Antibody replacements against a DUF1488 domain-containing protein

The surface covered here runs over the N-terminal segment of the target, a neighbouring loop and one side of a helix. The target is a DUF1488 domain-containing protein from Ancylobacter mangrovi, and the binder is an antibody Fv. All structures and binding effects described are model predictions, and none is an experimental finding.

Target sequence: MWIMALMRVSGEPTFDDETTIRFPMRDATTGQDVTCSISAEALRKKFGAGGDPLRAFMAHRVPIELAVSVRYRRDGTGVHLSATDL

Starting Fv: VH: QVQLQQSGAELARPGASVKLSCKATGYKFKKFFMQWVKQRPGQGMEWIGAITPGTGVTRYTQKFKGKATLTADKSSSTAFMQLRSLASEDSAVYYCAREGSAKPDDDSEYWGQGTTLTVSS VL: QAVVTQESALTTSPGETVTLTCRSSTGAITDYDLVNWVQEKPDHLFTGLIGGTSNRIPGVPARFSGSLIGDKAALTITGAQTEDEAIYFCALEYNNEFVFGGGTKLTVL

The predicted pose of the binder on its target:
Amino acid sequence: MWIMALMRVSGEPTFDDETTIRFPMRDATTGQDVTCSISAEALRKKFGAGGDPLRAFMAHRVPIELAVSVRYRRDGTGVHLSATDL
Amino acid sequence: QVQLQQSGAELARPGASVKLSCKATGYKFKKFFMQWVKQRPGQGMEWIGAITPGTGVTRYTQKFKGKATLTADKSSSTAFMQLRSLASEDSAVYYCAREGSAKPDDDSEYWGQGTTLTVSS
Amino acid sequence: QAVVTQESALTTSPGETVTLTCRSSTGAITDYDLVNWVQEKPDHLFTGLIGGTSNRIPGVPARFSGSLIGDKAALTITGAQTEDEAIYFCALEYNNEFVFGGGTKLTVL
């Protein structure tokens, strides 16, 4: 059975250049740090987040982390989620 | 050729501990999650947890935290599950299963033959 | 606590298309969920079929497919064969653990 390839870690997410939320994860197999990101546009379009992008990320963190874990399993590198990816 | 060979049937008394083994051959043992599943007759399947043999990182279903301990010995390519404080509800068939890599190296899935544990007074 | 529900039994015939479903007590199963399908044949022979809701495990026949239908996950067997007679389990990842359904016994007459 397939399990989550990325684990949540304690590092705080950041919002860069008013466009992108970056958040740390960890490869469950190697223990290596992996930086993932999601665009504010993707947050707005998929989750209807009209306010603070960081608050929207925290409110929808679980499905976002699942989405990056699935793509990481496929691609093996840090994952960026755009509005078209969701 | 991938094989998961599990240890033989176990008979134990209530309150004892048991250590089940799953020997892996035919692939790079450190690179793949090893999962453990419990099946009681007529009661379906319960996921116990998984281990990454290369790092020792583990995940457990909440109900099995404190009951099960997953370990791996890289030198023998063997995964282990210890069950403690045995009770009648621990009587089951236990399976190890290798899932596909966390990365797209190999998505194949393999199951061991099962180990029957009987806990009786 | 999540409960995963499957049909207890289904009957089909060789060459027919049959769909098995998987429902969660916590709400709709969506593309944010990780659904796995596993086949159990006699003498405890387990085979992984589908990972990540729709990804066929290598070596699994193409007649097996996984999808979402409405609020449920589904396993479809297109052109069932007599060797497909088995028990089929879905498993849903919930809160960092997997919850199995009760299993569907598929009979192929």
């Amino acid at each position: 059975m397939w399990i989550m390839a990325l684990m949540r870690v304690s590092g705080e997410p950041t919002f860069d250049d008013e466009t992108t939320i970056r958040f740390p994860m960890r490869d469950a197999t190697t223990g290596q740090d992996v930086t993932c990101s999601i665009s504010a546009e993707a947050l707005r379009k998929k989750f209807g987040a009209g306010g603070d992008p960081l608050r929207a990320f925290m409110a929808h963190r679980v499905p976002i982390e699942l989405a990056v874990s699935v793509r990481y399993r496929r691609d093996g590198t840090g994952v960026h989620l755009s509005a078209t990816d969701l | 050729q991938v094989q998961l060979q599990q240890s033989g049937a176990e008979l134990a008394r209530p309150g004892a501990s048991v250590k089940l083994s799953c020997k892996a051959t035919g692939y790079k043992f450190k690179k793949f999650f090893m999962q453990w599943v419990k099946q009681r007759p007529g009661q379906g399947m319960e996921w116990i947890g998984a281990i990454t043999p290369g790092t020792g990182v583990t995940r457990y279903t909440q109900k099995f935290k404190g009951k099960a301990t997953l370990t791996a010995d890289k030198s023998s390519s063997t995964a282990f599950m210890q069950l403690r404080s045995l009770a009648s509800e621990d009587s089951a068939v236990y399976y190890c299963a290798r899932e596909g890599s966390a990365k797209p190296d190999d998505d194949s899935e393999y199951w061991g033959q099962g180990t029957t544990l009987t806990v009786s007074s | 606590q999540a409960v995963v529900t499957q049909e207890s039994a289904l009957t089909t015939s060789p060459g027919e298309t049959v769909t098995l479903t998987c429902r969660s007590s916590t709400g709709a199963i969506t593309d944010y969920d990780l659904v796995n399908w596993v086949q159990e044949k006699p003498d405890h022979l387990f085979t992984g079929l589908i990972g990540g809701t729709s990804n066929r495990i290598p070596g699994v026949p193409a007649r097996f497919s996984g999808s979402l239908i409405g609020d449920k996950a589904a396993l479809t067997i297109t052109g069932a064969q007599t060797e497909d007679e088995a028990i089929y389990f879905c498993a849903l990842e919930y809160n960092n653990e997997f919850v199995f359904g009760g299993g569907t016994k598929l009979t192929v007459l």

Residues are numbered sequentially along each chain, with no antibody numbering scheme. Each mutant is compared with the parent sequence, meaning the best design so far. The starting Fv has no reliably modelled position on the target.

What does heavy T52A, in CDR-H2, do to the starting Fv? It gives a better predicted binder. The antibody now settles into a defined pose, with heavy A52 against target T29. Alanine lacks the branch and hydroxyl of threonine, which may let the two loops approach more closely. This mutant becomes the parent sequence.

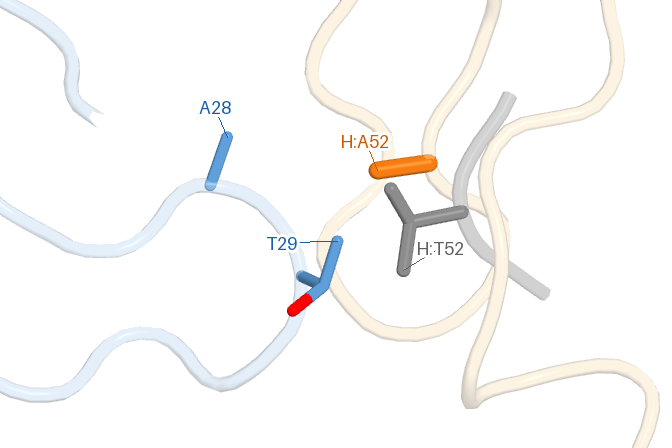
Heavy T52A near target A28 and T29, with the old side chain gray, the new one orange and target residues blue. Only one of the repeated predictions is pictured each time, with dashes for its possible hydrogen bonds; the text counts only contacts that most of the models share.

How does heavy F33W, in CDR-H1, compare? Predicted binding is about the same. Phenylalanine lies against target I3, A28 and T29, and tryptophan keeps I3 and A28. Heavy V57 also loses target A28, and heavy E99 stops packing against target I3. The larger ring brings no evident benefit and is not kept.

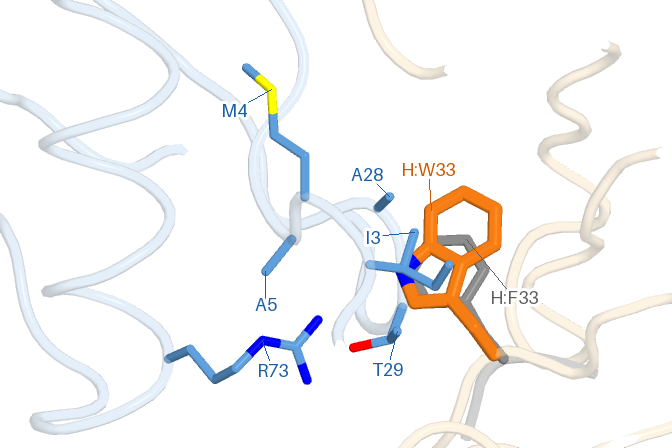
Heavy F33W with target I3, A5, A28 and T29.

What follows from heavy F33A/Q35T with light Y32I? The mutant is an equally good predicted binder, in a shifted pose. Heavy position 33 trades target I3, A28 and T29 for M4, while heavy T35 only grazes target M1, where glutamine met both M1 and I3. Light position 32, in CDR-L1, moves from target K46, A67 and L86 to V70. New contacts of heavy A50 and V57 with target M4 may offset the losses. The parent sequence stays.

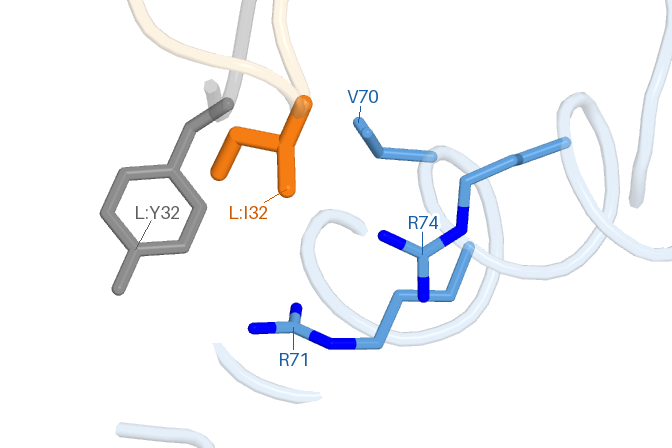
Light Y32I with target V70, R71 and R74, the old binder overlaid on the new pose.

What is the effect of heavy V57P with light L34F? This is a far poorer predicted binder, with no dependable pose. In the parent sequence, heavy V57 rests on target M7 and A28, and light L34 on target W2, L66 and V70. Proline could distort CDR-H2, or phenylalanine could crowd a nonpolar site. The pair does not separate these possibilities and is dropped.

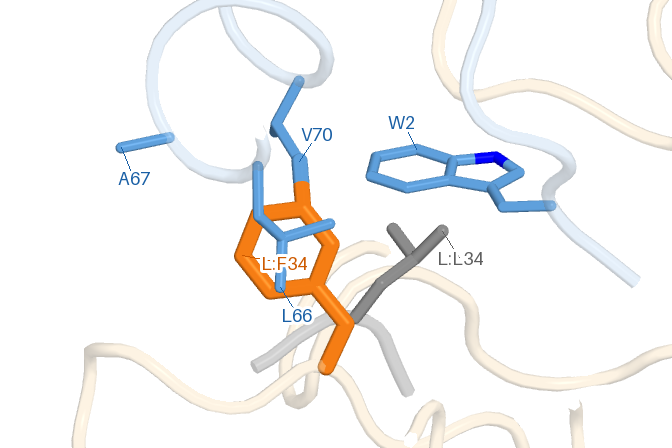
Light L34F with target W2, L66, A67 and V70.

How does light Y32L/I57Y fare? A far better predicted binder results. Light L32 keeps target K46 and exchanges A67 and L86 for F47 and P63, nonpolar partners suited to leucine. Light Y57, in CDR-L2, only skims target M1 and W2, much as isoleucine skimmed W2. Elsewhere, light D31 gains a salt bridge to target K46, heavy E99 switches its salt bridge from target R73 to R74, and heavy P104 settles against R73. The gain may come from this wider reseating, and both replacements are carried forward.

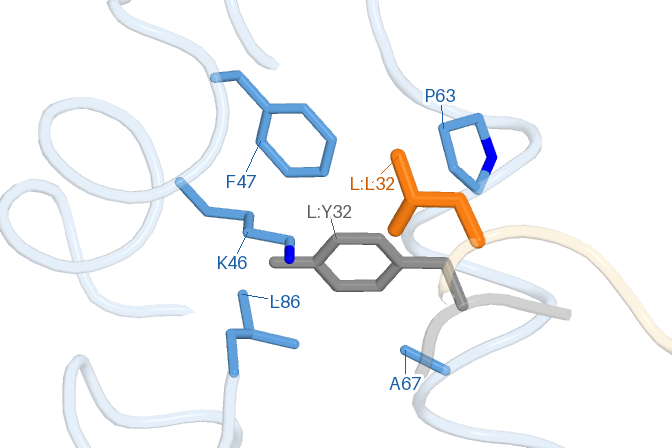
Light Y32L with target K46, F47, P63, A67 and L86.

What happens with light D31F/D33E? Predicted binding is essentially unchanged. Light F31 gives up the salt bridge and merely brushes target K46 and L86, while light position 33 stays at the edge of target L66. Light L34 picks up target V70, and light Y57 hydrogen-bonds to the backbone of target W2. The salt bridge to K46 thus seems replaceable. Neither replacement is adopted.

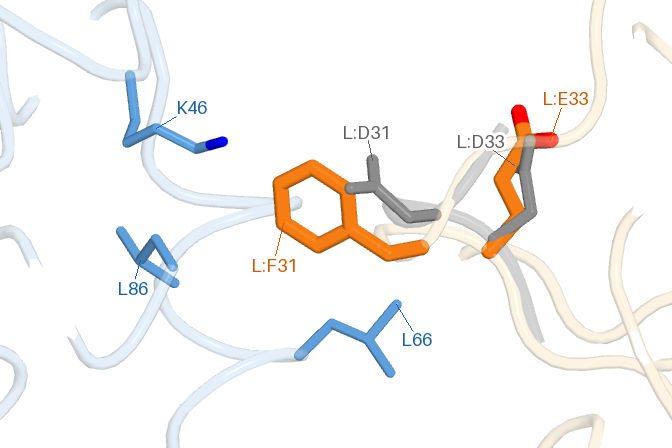
Light D31F/D33E with target K46, L66 and L86.

And heavy Q35W with light L32I? Together they make a far poorer predicted binder. Heavy W35 still lies against target M1 and I3, but lacks glutamine's hydrogen bond to the M1 backbone. Light I32 meets target A67 in place of K46, F47 and P63. Heavy E99 returns from target R74 to R73, and heavy P104 loses R73. Either the bulky ring or the differently branched isoleucine could be responsible, and the parent sequence stands.

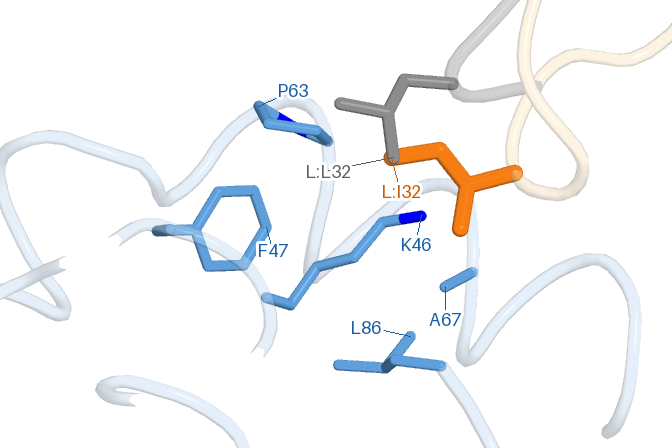
Light L32I with target K46, F47, P63 and A67.

Where does heavy A102V/P104F with light L34E lead? It leads to a poorer predicted binder. In CDR-H3, heavy V102 touches target W2 as alanine did, but heavy F104 finds no lasting partner where proline lay against target R73. Light E34 meets target W2 instead of M4 and L66. Losing the rigid proline or bringing a charge among nonpolar residues could each be costly. The mutant is set aside.

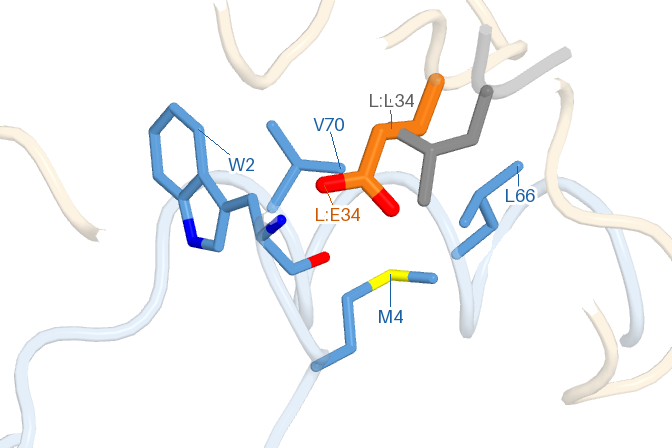
Light L34E with target W2, M4, L66 and V70.

What does heavy F32H, in CDR-H1, do? The mutant is a poorer predicted binder and is not kept. Phenylalanine only grazes target R74, and histidine makes no stable contact. Heavy K103 gains target R74, but heavy E99 swaps R74 for R73 and heavy P104 loses R73. With so little direct contact, the effect is probably indirect, through the seating of CDR-H3 in this particular sequence.

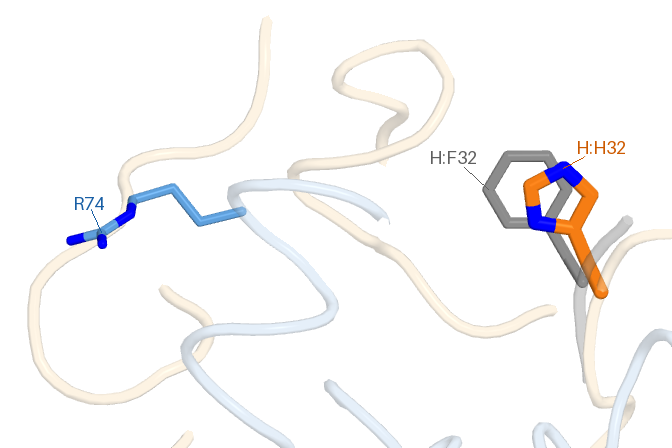
Heavy F32H beside target R74.

How does heavy G54S with light F98E turn out? It is a much poorer predicted binder, and no reliable pose remains. Heavy G54 sits at the fringe of target T29, while light F98, in CDR-L3, lies against target M1 and I3. Glutamate would be a poor partner for those hydrophobic side chains, though serine might also disturb a CDR-H2 turn that relies on glycine. Both are discarded.

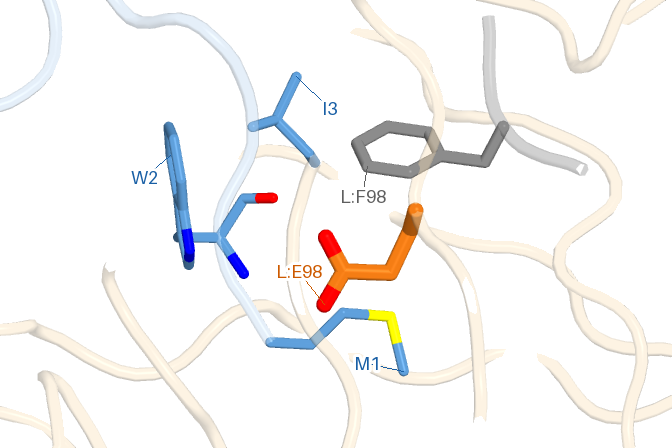
Light F98E with target M1, W2 and I3.

What comes of heavy R59Y with light L32K? The result is a far poorer predicted binder. In CDR-H2, heavy R59 hydrogen-bonds to the backbone of target M4, whereas tyrosine just leans on target I3. Light K32 places a positive charge near target K46, where leucine had packed, and light D31 loses its salt bridge there. Heavy E99 and P104 also lose target R74 and R73, respectively. Repulsion and the missing hydrogen bond are both plausible causes. The parent sequence is retained.

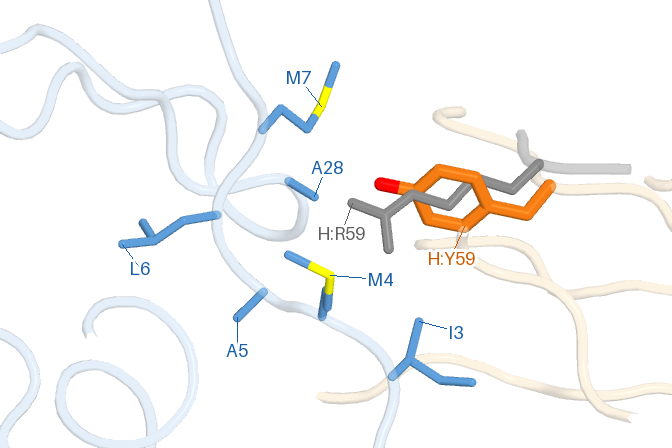
Heavy R59Y with target I3, M4, M7 and A28.

What about light Y57S? Serine gives a poorer predicted binder. The faint contact of tyrosine with target M1 and W2 disappears, light A91 loses target M1, heavy P104 loses target R73, and heavy E99 again moves from target R74 to R73. This single replacement suggests that the ring helps position the target's N-terminus despite hardly touching it. Tyrosine stays.

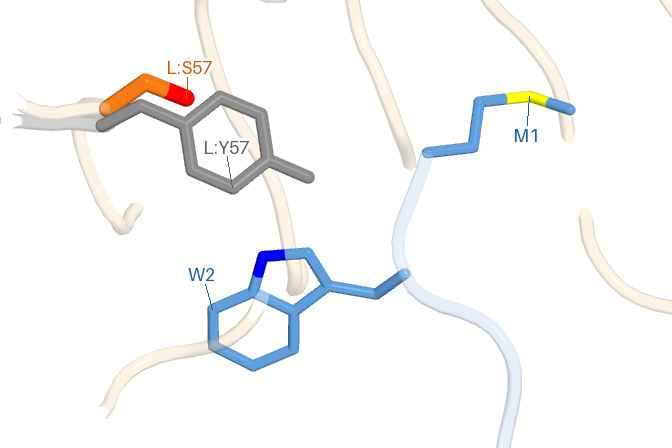
Light Y57S with target M1 and W2.

How does heavy F32H with light D31E/E93Y compare? This mutant is a better predicted binder and becomes the parent sequence. Light Y93, in CDR-L3, packs against target L66, which glutamate only brushed. Light E31 has no persistent contact, so the salt bridge to target K46 is gone, and heavy H32 skims target R74 as phenylalanine did. Light L32 leaves target K46 and F47 and gains L66, and light L34 gains target V70. Since heavy F32H alone was unfavorable, fuller nonpolar cover of the helix is a likely explanation, although light E93Y is not tested alone.

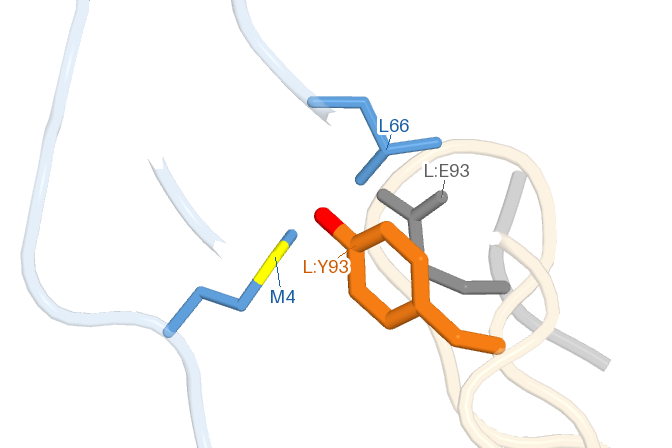
Light E93Y with target M4 and L66.

What is the result of heavy A52L with light L32I? The pair yields a far poorer predicted binder with no trustworthy pose, and is dropped. Heavy A52 had sat just within reach of target A28 and T29, and light L32 against target L66 and A67. Leucine may be too large at heavy position 52, as the earlier gain from alanine would suggest, but the light-chain isoleucine could also contribute.

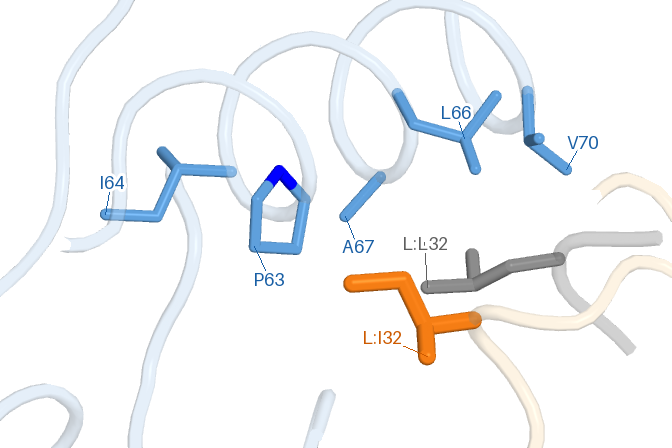
Light L32I with target P63, L66, A67 and V70.

What does light L32S change? The mutant is a comparable predicted binder. Serine only grazes target L66, giving up leucine's packing on L66 and A67. That packing appears dispensable in this parent sequence, perhaps because light L34 and Y93 also cover the helix. With no gain, leucine remains.

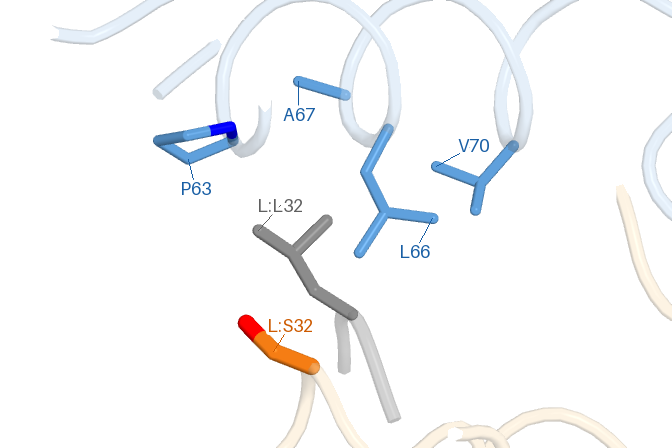
Light L32S with target P63, L66, A67 and V70.

How does heavy K30Q/P104E perform? It is a poorer predicted binder. Heavy position 30, in CDR-H1, skims target T29 with either side chain. Heavy E104 forms no lasting contact, although target arginines are close by, so proline's packing on target R73 is lost. So is the salt bridge from heavy E99 to target R74, and new light-chain contacts with target W2 apparently do not compensate. The parent sequence is unchanged.

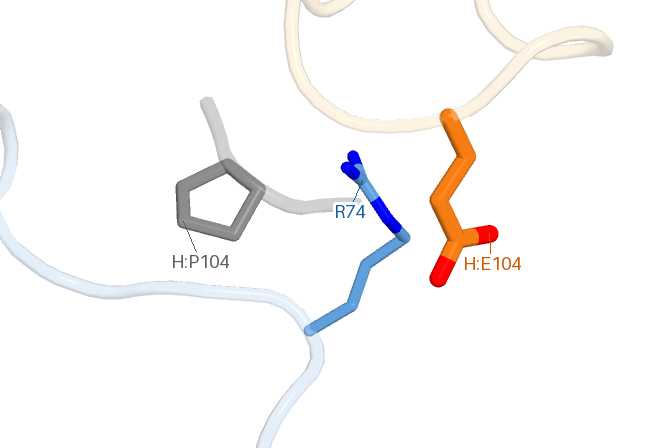
Heavy P104E near target R74, the old binder overlaid on the new pose.

What happens with heavy A52V/P104D? The mutant is a poorer predicted binder and is not adopted. Heavy V52 packs more fully against target A28 and T29 than alanine does, but heavy D104 loses target R73 and finds no other steady partner. Phenylalanine, glutamate and aspartate at heavy position 104 all lose this contact, which points to proline's shape or rigidity. Each comes with other replacements, however, and valine may crowd CDR-H2 here.

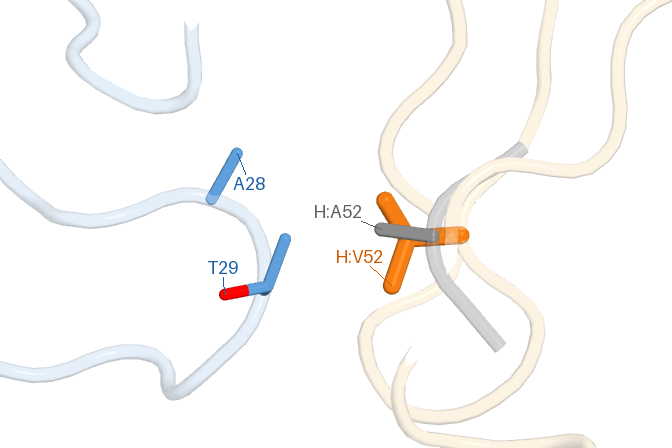
Heavy A52V with target A28 and T29.

And heavy F33W/E109D with light Y93D? These produce a far poorer predicted binder. Heavy W33 keeps target I3 and T29 and exchanges A5 for A28, while heavy D109, in CDR-H3, preserves the hydrogen bond to the target M1 backbone. Light D93 only brushes target M4 and L66, where tyrosine packed on L66. Heavy E99 shifts from target R74 to R73, and heavy P104 loses R73. As heavy F33W was neutral in an earlier parent sequence, the charge replacing light Y93 is a reasonable suspect, though it is not isolated. The mutant is discarded.

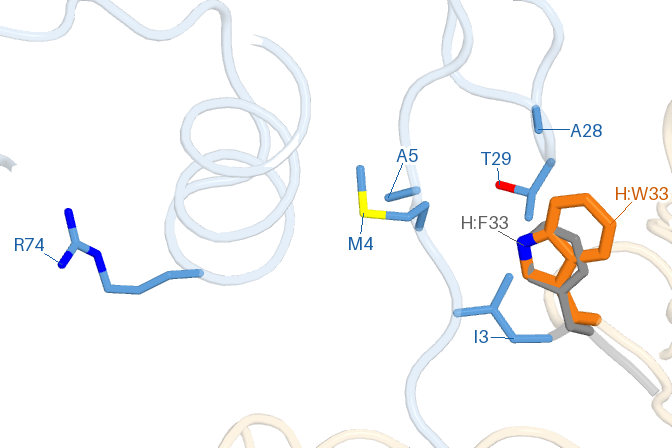
Heavy F33W with target I3, A5, A28 and T29.

The best design overall carries heavy F32H/T52A and light D31E/Y32L/I57Y/E93Y. It is a far better predicted binder than the starting Fv, and its interface is modelled with moderate confidence.

Final Fv: VH: QVQLQQSGAELARPGASVKLSCKATGYKFKKHFMQWVKQRPGQGMEWIGAIAPGTGVTRYTQKFKGKATLTADKSSSTAFMQLRSLASEDSAVYYCAREGSAKPDDDSEYWGQGTTLTVSS VL: QAVVTQESALTTSPGETVTLTCRSSTGAITELDLVNWVQEKPDHLFTGLIGGTSNRYPGVPARFSGSLIGDKAALTITGAQTEDEAIYFCALYYNNEFVFGGGTKLTVL

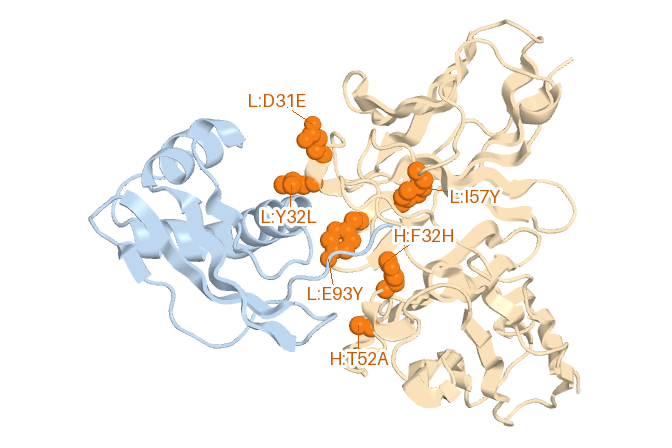
The final complex, with the target pale blue, the binder pale orange and side chains that differ from the start as orange spheres.

The predictions favor a binder that encloses the target's N-terminal segment with nonpolar side chains while hydrogen-bonding to its backbone. Heavy W47 and light A91, F98 and F100 surround target M1, heavy K103 lies against target W2, and heavy F33 covers target I3 and A5. Polar residues supply the backbone bonds: heavy Q35 and E109 to target M1, light N36 to target W2, heavy E99 to target I3 and heavy R59 to target M4. Tyrosine is preferred to serine at nearby light position 57.

At target A28 and T29, the predictions favor a small alanine at heavy position 52, with heavy T55 bonding to the A28 backbone and heavy V57 packing alongside. On the helix, they favor light Y93 over target L66 and light L34 over target V70, while light position 32 accepts leucine or serine. Just beyond, the preferred arrangement pairs heavy E99 with target R74 and rests heavy P104 on target R73.

Changes to avoid, judging mostly from combined replacements, are acids at light positions 34, 93 and 98, a positive charge beside target K46, larger side chains at heavy positions 35 and 52, and removal of heavy R59 or P104.